Side-chain changes in a minibinder designed against a Streptomyces DUF4259 domain-containing protein

The target was a DUF4259 domain-containing protein from Streptomyces, possibly a single domain of it, with the sequence: MAHWVAGQIADGSLDPAVGTHLIWADIAYDLGYPVELEPLVHCAHNLDGWEESWGVSVEELNGEAVEAAKQFLSKGSAVGAGD

The starting design, a 75-residue minibinder, had the sequence: SMKTIIEILEGFIELTAMPLILIKKRKRIAKDKNSSEAERKFSKRKIKKYEAFVEVTYERHMKAVEEEIERIKNQ

Computed backbone of the complex, before any changes:
Amino acid sequence: MAHWVAGQIADGSLDPAVGTHLIWADIAYDLGYPVELEPLVHCAHNLDGWEESWGVSVEELNGEAVEAAKQFLSKGSAVGAGD
Amino acid sequence: SMKTIIEILEGFIELTAMPLILIKKRKRIAKDKNSSEAERKFSKRKIKKYEAFVEVTYERHMKAVEEEIERIKNQ
């Protein structure tokens, strides 16, 4: 589930704000916030609070979410095979 | 080392600063007389999700601090 969502963020199929929200509020929440998902959860929080972000644009936050998704996929390829 | 403990605490702050800000914002919305019942419920649900993350992250980081203290003591 998390790998599928991260893949869609990384390839541009899914809005990073929508995808990271799903990871934070549903997937990671249900799993007890595994450490592997922390970078994507962090992105979700920054995107949810973008108006409170001093000097960081939504465009920059989206780019960070895409990069976090790519890094998640590269790290979890051996572990995520069960998806 | 003390530098390792400081790095753990800095990581906790980095991960939780935005959630804590948004908890405060959403609590204010939940009490606002101009907010609809649906908006207040939505804010309470988000608060629950943010608090769950903060609690797990706090426990994880404090456990890491305790473990580092034990490593220093056992050198």

All structures and binding effects described here were inferred by computation, and none was measured.

Carrying Ile21Lys + Phe53Asn, the first variant was predicted to bind worse than the starting design, which remained the current lead. In binder helix 1, Lys21 kept the contact of isoleucine with target Glu52 and added a salt bridge and a hydrogen bond to its backbone. In helix 2, Asn53 still met target Tyr33 and His45 but no longer reached Val41. Removing an aromatic ring from this largely nonpolar patch may have outweighed the new polar contacts, although the changes were not tested separately.

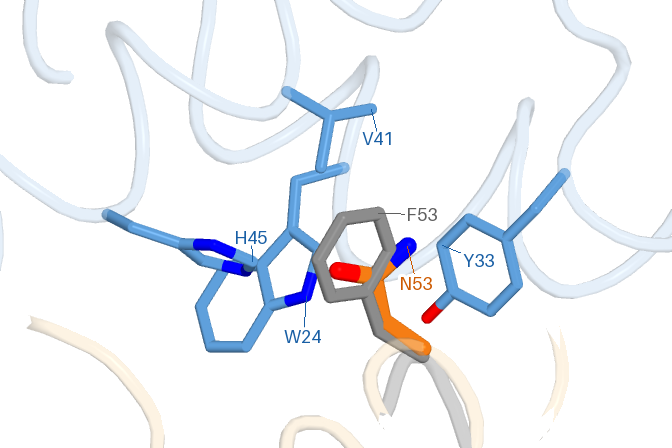
Phe53Asn is shown with the old side chain in gray, the new one in orange, and target Trp24, Tyr33, Val41 and His45 in blue. Dashes in these pictures mark polar contacts in a single prediction; the discussion ignores those that don't recur across predictions.

With Met18Tyr, the models suggested, the binder might well hold the target less avidly. Met18, in helix 1, had rested against target His45, Gly49 and Glu52. Tyrosine also reached target Asn46 and Trp54 and formed hydrogen bonds to the target backbone, but binder Leu15, Ile21 and Leu22 all lost contacts. The rigid ring may have made room for itself at its neighbors' expense.

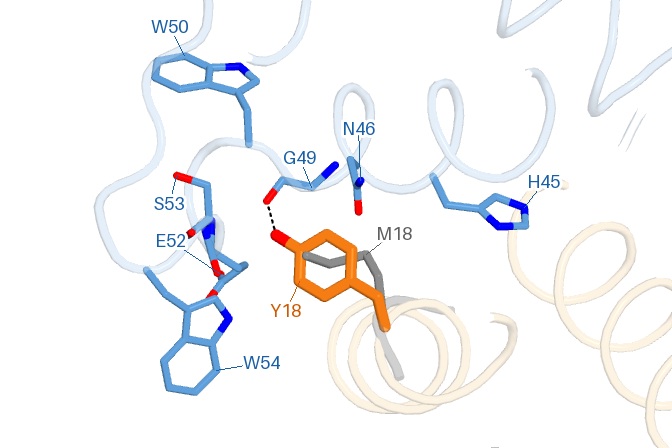
Met18Tyr is shown with target His45, Asn46, Gly49, Glu52, Ser53 and Trp54.

Applied to the current lead, Lys49Trp + His61Arg favored predicted binding, and both helix 2 changes were carried forward. Trp49 retained the contacts of lysine with target Trp24, Ala25 and Tyr29, gave up a hydrogen bond to the Ala25 backbone and reached His21. Arg61 formed a salt bridge with target Glu38, whereas histidine had had no steady partner. Either the broader aromatic surface or the new charge pair could have accounted for the gain.

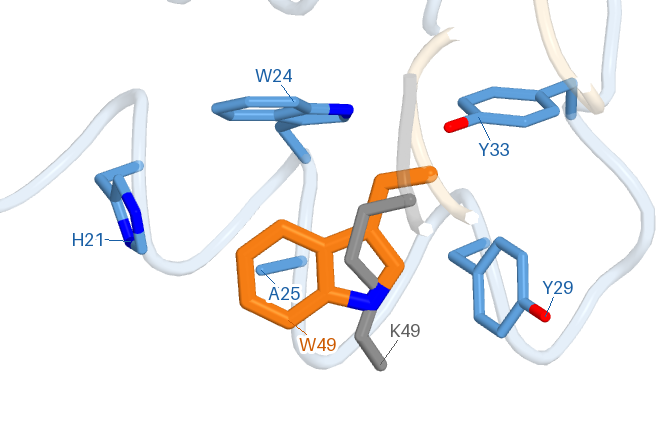
Lys49Trp is shown with target His21, Trp24, Ala25, Tyr29 and Tyr33.

With Ala52Leu, the binder likely ranked alongside the current lead in predicted affinity, and alanine was retained. Leucine extended the reach of this helix 2 position from target Tyr29 to Tyr33, while binder Val56 lost its own contact with Tyr33. One nonpolar contact appeared simply to have replaced another.

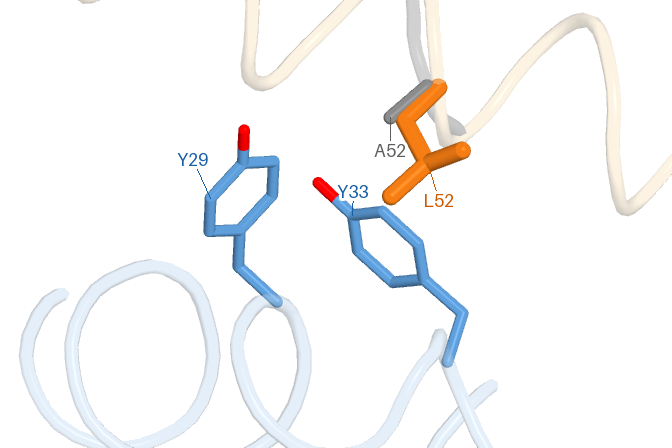
Ala52Leu is shown with target Tyr29 and Tyr33.

In our computational screen, Ala52Trp was predicted to weaken binding greatly. Where alanine had met only target Tyr29, the indole also lay against Gly32 and Tyr33. No contact was lost, so the contacts alone did not explain the result. A large ring may have crowded the target loop that carries Gly32 and Tyr33.

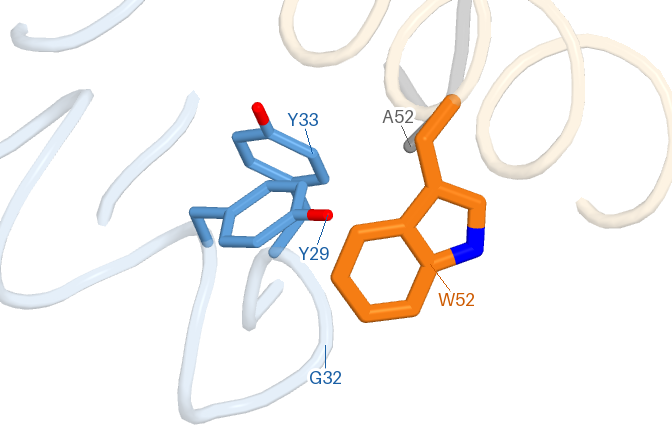
Ala52Trp is shown with target Tyr29, Gly32 and Tyr33.

Carrying Gly11Glu, the binder was expected to bind better than the current lead, and it took that role. Neither residue at this helix 1 position made steady contact with the target, and binder Leu15 lost a contact with target Glu38, so the interface offered no explanation. Glutamate favors a helical backbone more than glycine does and may have steadied the helix.

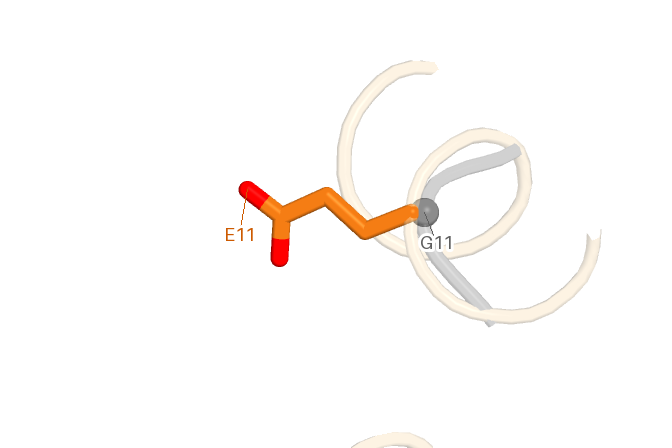
Gly11Glu is shown, with no target residue near enough to be drawn.

With Pro19Arg + Tyr50Phe, the predictions indicated that the binder might well bind far less avidly. In helix 1, Arg19 stayed against target His45, as proline had, and added hydrogen bonds to His42 and His45. In helix 2, Phe50 remained against target Trp24 and His45 but lacked the hydroxyl that had bonded to Asp48. Binder Met18 parted from target Gly49 and Glu52, and binder Lys25 lost its salt bridge to Glu52. This suggested a displaced helix 1, though neither change was isolated.

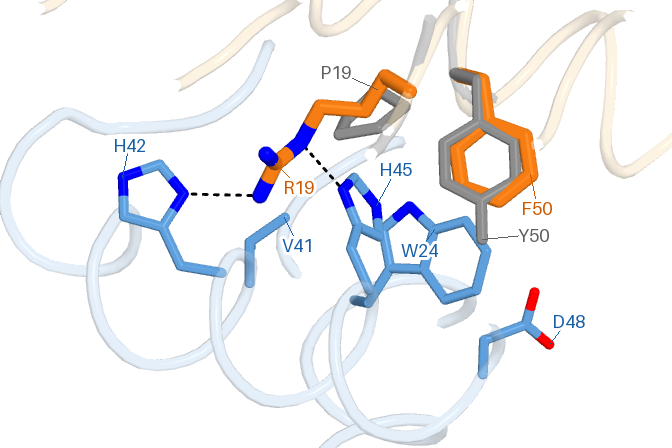
Pro19Arg + Tyr50Phe is shown with target Trp24, Val41, His42, His45 and Asp48.

Applied to the current lead, Arg61Asn strongly disfavored binding in the models. The short, neutral asparagine lost the salt bridge to target Glu38 and found no other steady partner, while binder Glu11 now lay close to that same carboxylate. Arginine therefore seemed to supply a direct attraction, and perhaps also to offset repulsion between the two glutamates.

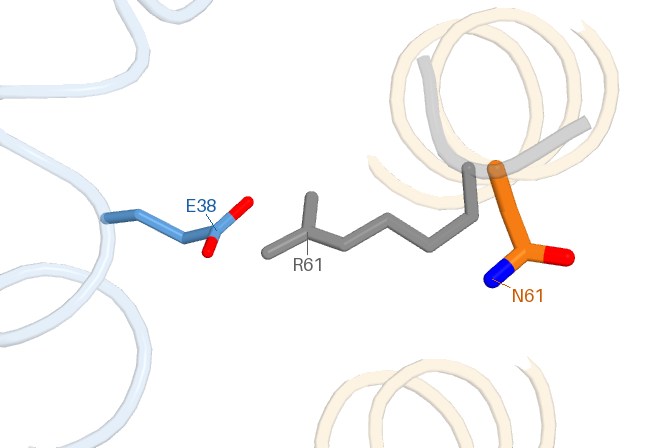
Arg61Asn is shown with target Glu38.

With Leu15Ile + Ala52Tyr, the binder likely ranked below the current lead in computed affinity. Leu15, in helix 1, had rested on target His42, whereas the β-branched isoleucine only grazed His42 and Glu38. Tyr52 reached beyond target Tyr29 to Gly32 and Tyr33, as tryptophan had, and binder Lys25 lost its salt bridge to target Glu52. Looser packing at position 15, crowding at position 52 or both could have been responsible.

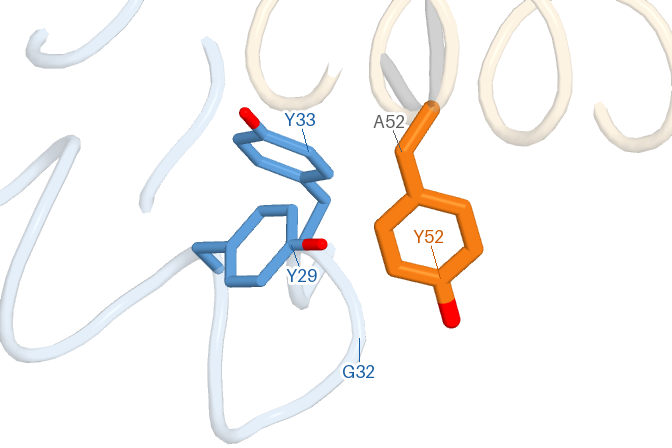
Ala52Tyr is shown with target Tyr29, Gly32 and Tyr33.

In our screen, the reversion Trp49Lys was predicted to leave binding essentially unchanged, and the current lead kept tryptophan. Lysine gave up target His21 but still lay along Trp24, Ala25 and Tyr29, and it recovered the hydrogen bond to the Ala25 backbone. Its long aliphatic stem apparently served about as well as the indole, pointing to His61Arg as the likelier source of the earlier joint gain.

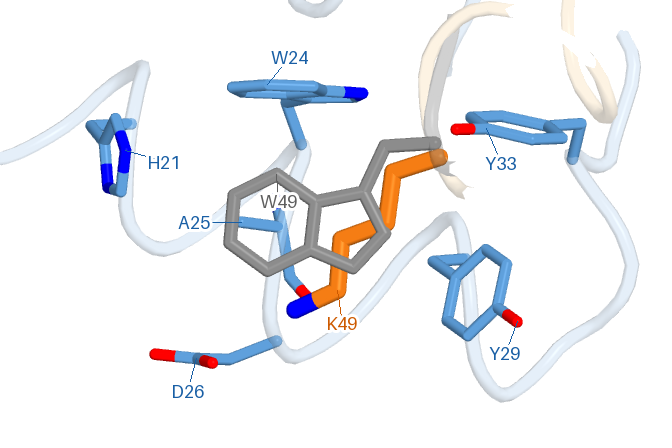
Trp49Lys is shown with target His21, Trp24, Ala25, Asp26, Tyr29 and Tyr33.

Carrying Leu22Ile + Ala52Gly, the binder was computed to bind much like the current lead, and neither change was adopted. Leu22, in helix 1, had sat against target Gly49, whereas isoleucine only brushed Asp48, Gly49 and Glu52. Gly52 lost the contact with target Tyr29 and came just within reach of Tyr33. Close packing at these two positions thus appeared dispensable.

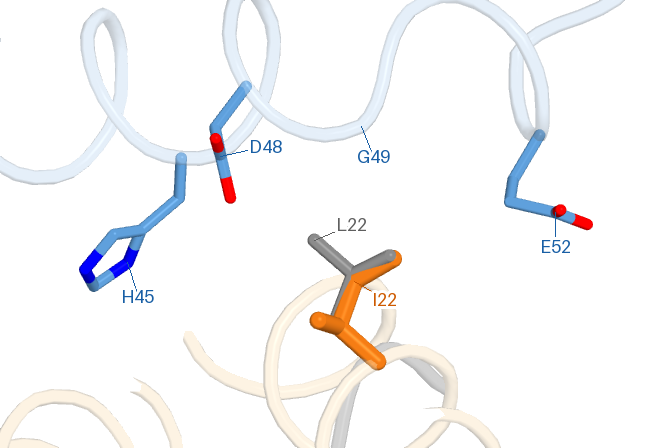
Leu22Ile is shown with target His45, Asp48, Gly49 and Glu52.

With Leu15Tyr + Tyr50Arg, the calculations suggested that the binder might well hold the target far less avidly. The variant could not be placed reliably on the target, so its contacts were unknown. Leu15 had met target His42, and Tyr50 had lain against target Trp24 and His45 while hydrogen bonding to Asp48. Added bulk at the first site, or a flexible charged chain replacing the ring at the second, may have spoiled the fit.

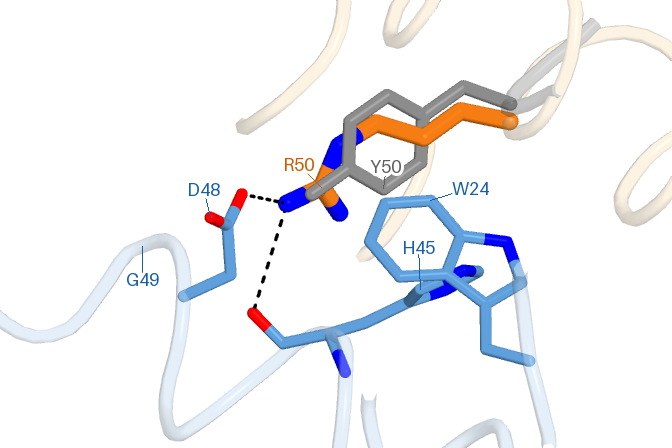
Tyr50Arg is shown with target Trp24, His45, Asp48 and Gly49.

Applied to the current lead, Leu22Lys was predicted to be binding-neutral and was not kept. Lysine exchanged the contact with target Gly49 for a salt bridge to Asp48, a hydrogen bond to its backbone and contact with Trp54. Binder Met18 moved from target Gly49 and Glu52 to Trp54, and binder Ile21 also left Glu52. The polar gains plausibly balanced the lost packing.

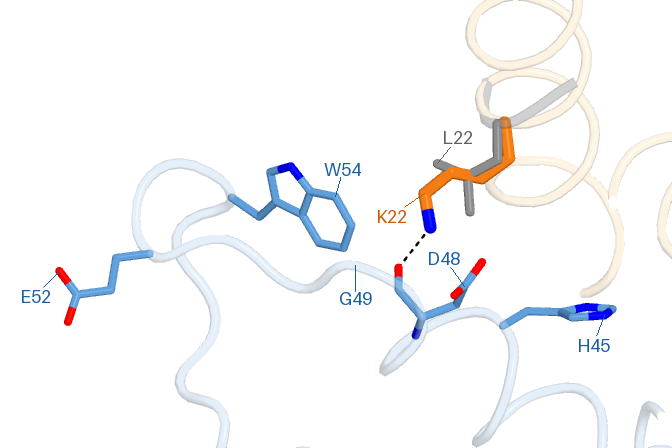
Leu22Lys is shown with target His45, Asp48, Gly49, Glu52 and Trp54.

With Phe53Met, the binder likely ranked far below the current lead in predicted affinity. Like asparagine before it, methionine retained target Tyr33 and His45 but lost Val41, and a new contact between binder Ala52 and target Tyr33 did not compensate. This single change suggested that hydrophobicity alone was insufficient and that the site favored the breadth and rigidity of the phenyl ring.

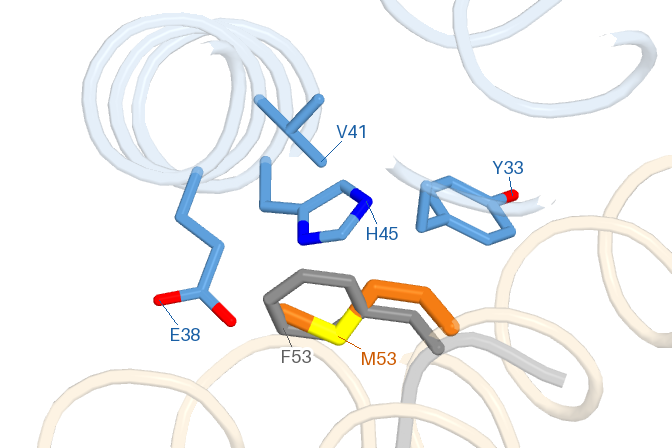
Phe53Met is shown with target Tyr33, Glu38, Val41 and His45.

In our computational screen, Trp49Lys + Arg61His was predicted to weaken binding. Lys49 lost target His21 but gained a salt bridge to Asp26 and a hydrogen bond to the Ala25 backbone. His61 only skimmed target Glu38, with which arginine had paired, and binder Lys25 lost its bridge to target Glu52. Since Trp49Lys alone had been neutral, the decline probably came from replacing arginine with the shorter, mostly uncharged histidine.

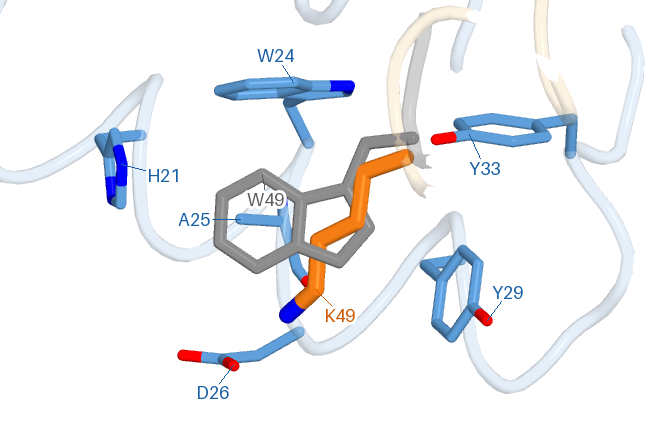
Trp49Lys is shown in this variant with target His21, Trp24, Ala25, Asp26, Tyr29 and Tyr33.

Carrying Phe42Ile + Tyr50Phe, the binder was predicted to bind better than the current lead, and both changes were carried forward. Binder position 42, in helix 2, had no steady target contact before or after. Phe50 stayed against target Trp24 and His45 without the hydrogen bond to Asp48. Binder Met18 and Ala52 gained contact with target His45 and Tyr33, respectively, while binder Trp49 left target His21. Neither change could be credited alone, but the hydroxyl appeared unnecessary, which implicated Pro19Arg in the earlier decline with Tyr50Phe.

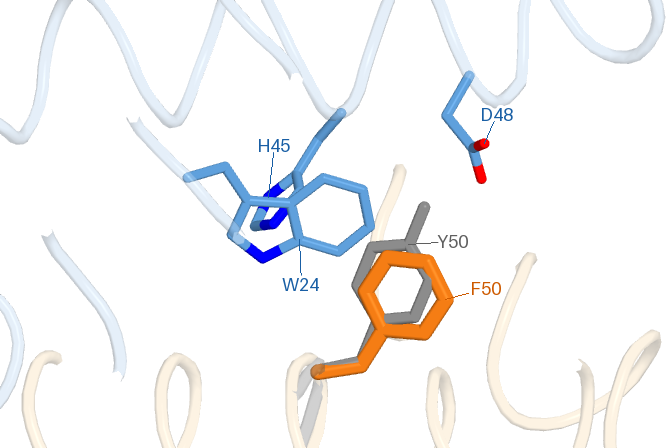
Tyr50Phe is shown with target Trp24, His45 and Asp48.

With Pro19Leu + Phe53Ile, the binder as modelled might well bind far less avidly, and no dependable bound arrangement emerged. Pro19 and Phe53 had both met target His45, one from each helix, with Phe53 also covering Tyr33 and Val41. Reshaping both side chains may have disrupted this shared site, although their separate effects could not be resolved.

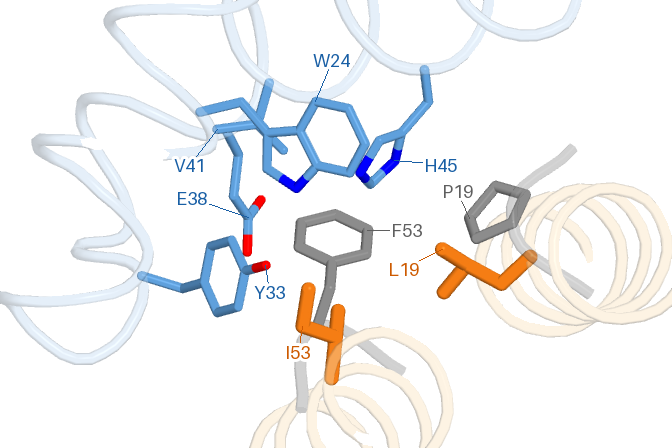
Pro19Leu + Phe53Ile is shown superimposed on the earlier design's pose, with target Trp24, Tyr33, Glu38, Val41 and His45.

Applied to the current lead, Ala52Ile + Val56Tyr strongly disfavored computed binding. Ile52 kept target Tyr29 but lost Tyr33. One turn along helix 2, Tyr56 met target Gly32 as well as Tyr33, the partner of valine, and the backbone hydrogen bond between binder Trp49 and target Tyr33 disappeared. The added bulk may have pushed the helix and the target loop out of alignment.

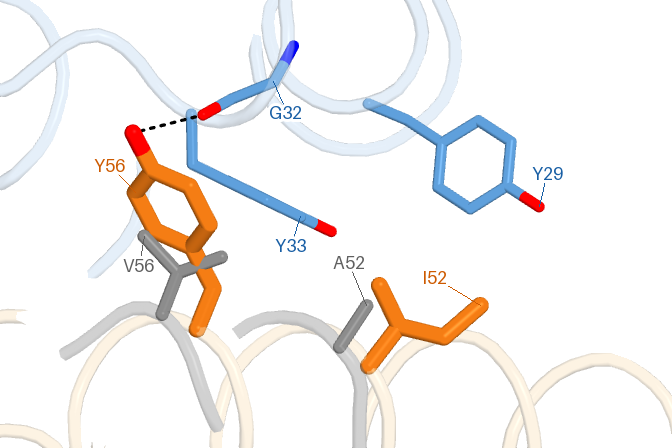
Ala52Ile + Val56Tyr is shown with target Tyr29, Gly32 and Tyr33.

In our screen, Pro19Phe was predicted to weaken binding greatly. Proline had fitted against target His45, whereas the variant gave no trustworthy complex from which to read contacts. Together with the arginine and leucine variants, this suggested that position 19 had little room for a larger side chain, or that proline shaped helix 1 to suit the target.

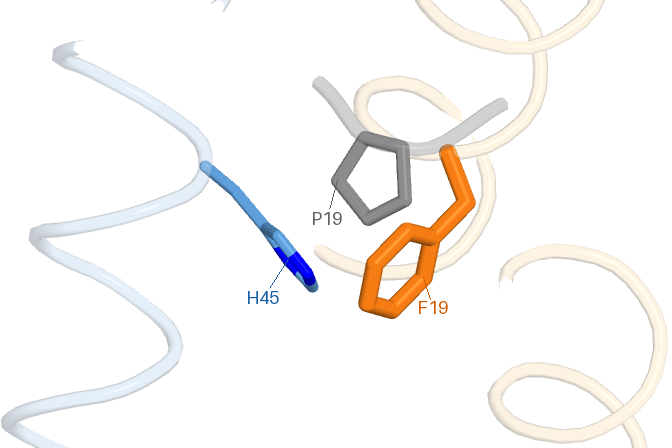
Pro19Phe is shown superimposed on the earlier design's pose, with target His45.

The best design overall carried Gly11Glu + Phe42Ile + Lys49Trp + Tyr50Phe + His61Arg. It was predicted to bind far better than the starting design, and its interface was modelled with confidence. Its sequence was: SMKTIIEILEEFIELTAMPLILIKKRKRIAKDKNSSEAERKISKRKIKWFEAFVEVTYERRMKAVEEEIERIKNQ

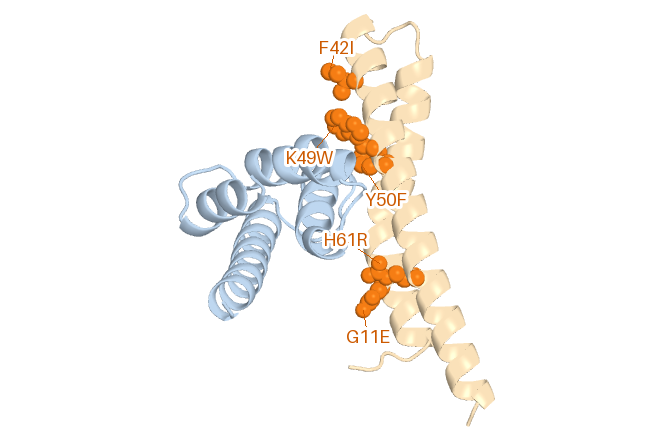
The final complex is shown with the target in pale blue, the binder in pale orange and the side chains that differ from the starting design as orange spheres.

Taken together, the predictions favored a closely fitted nonpolar center around target His45. On the binder, this meant phenylalanine at position 53, spanning target Tyr33, Val41 and His45; an aromatic ring at position 50, with no need for a hydroxyl; compact proline at position 19; and flexible methionine rather than tyrosine at position 18. They also favored a long, positively charged side chain at position 61, where arginine paired with target Glu38. Binder Lys25, Lys46 and Arg60 formed further salt bridges with target Glu52, Asp48 and Glu38, respectively, although these positions were never varied. Glutamate was preferred to glycine at binder position 11 despite making no steady contact.

The models accepted tryptophan or lysine at binder position 49, leucine or lysine at 22, and alanine or leucine at 52. They argued against removing the ring at 53 or the charge at 61, enlarging residue 19, and placing bulky aromatics at 52 or 56 against target Gly32 and Tyr33, although position 56 was changed only in combination. Extra contacts alone were a poor guide to predicted binding, particularly when they displaced those of neighboring residues.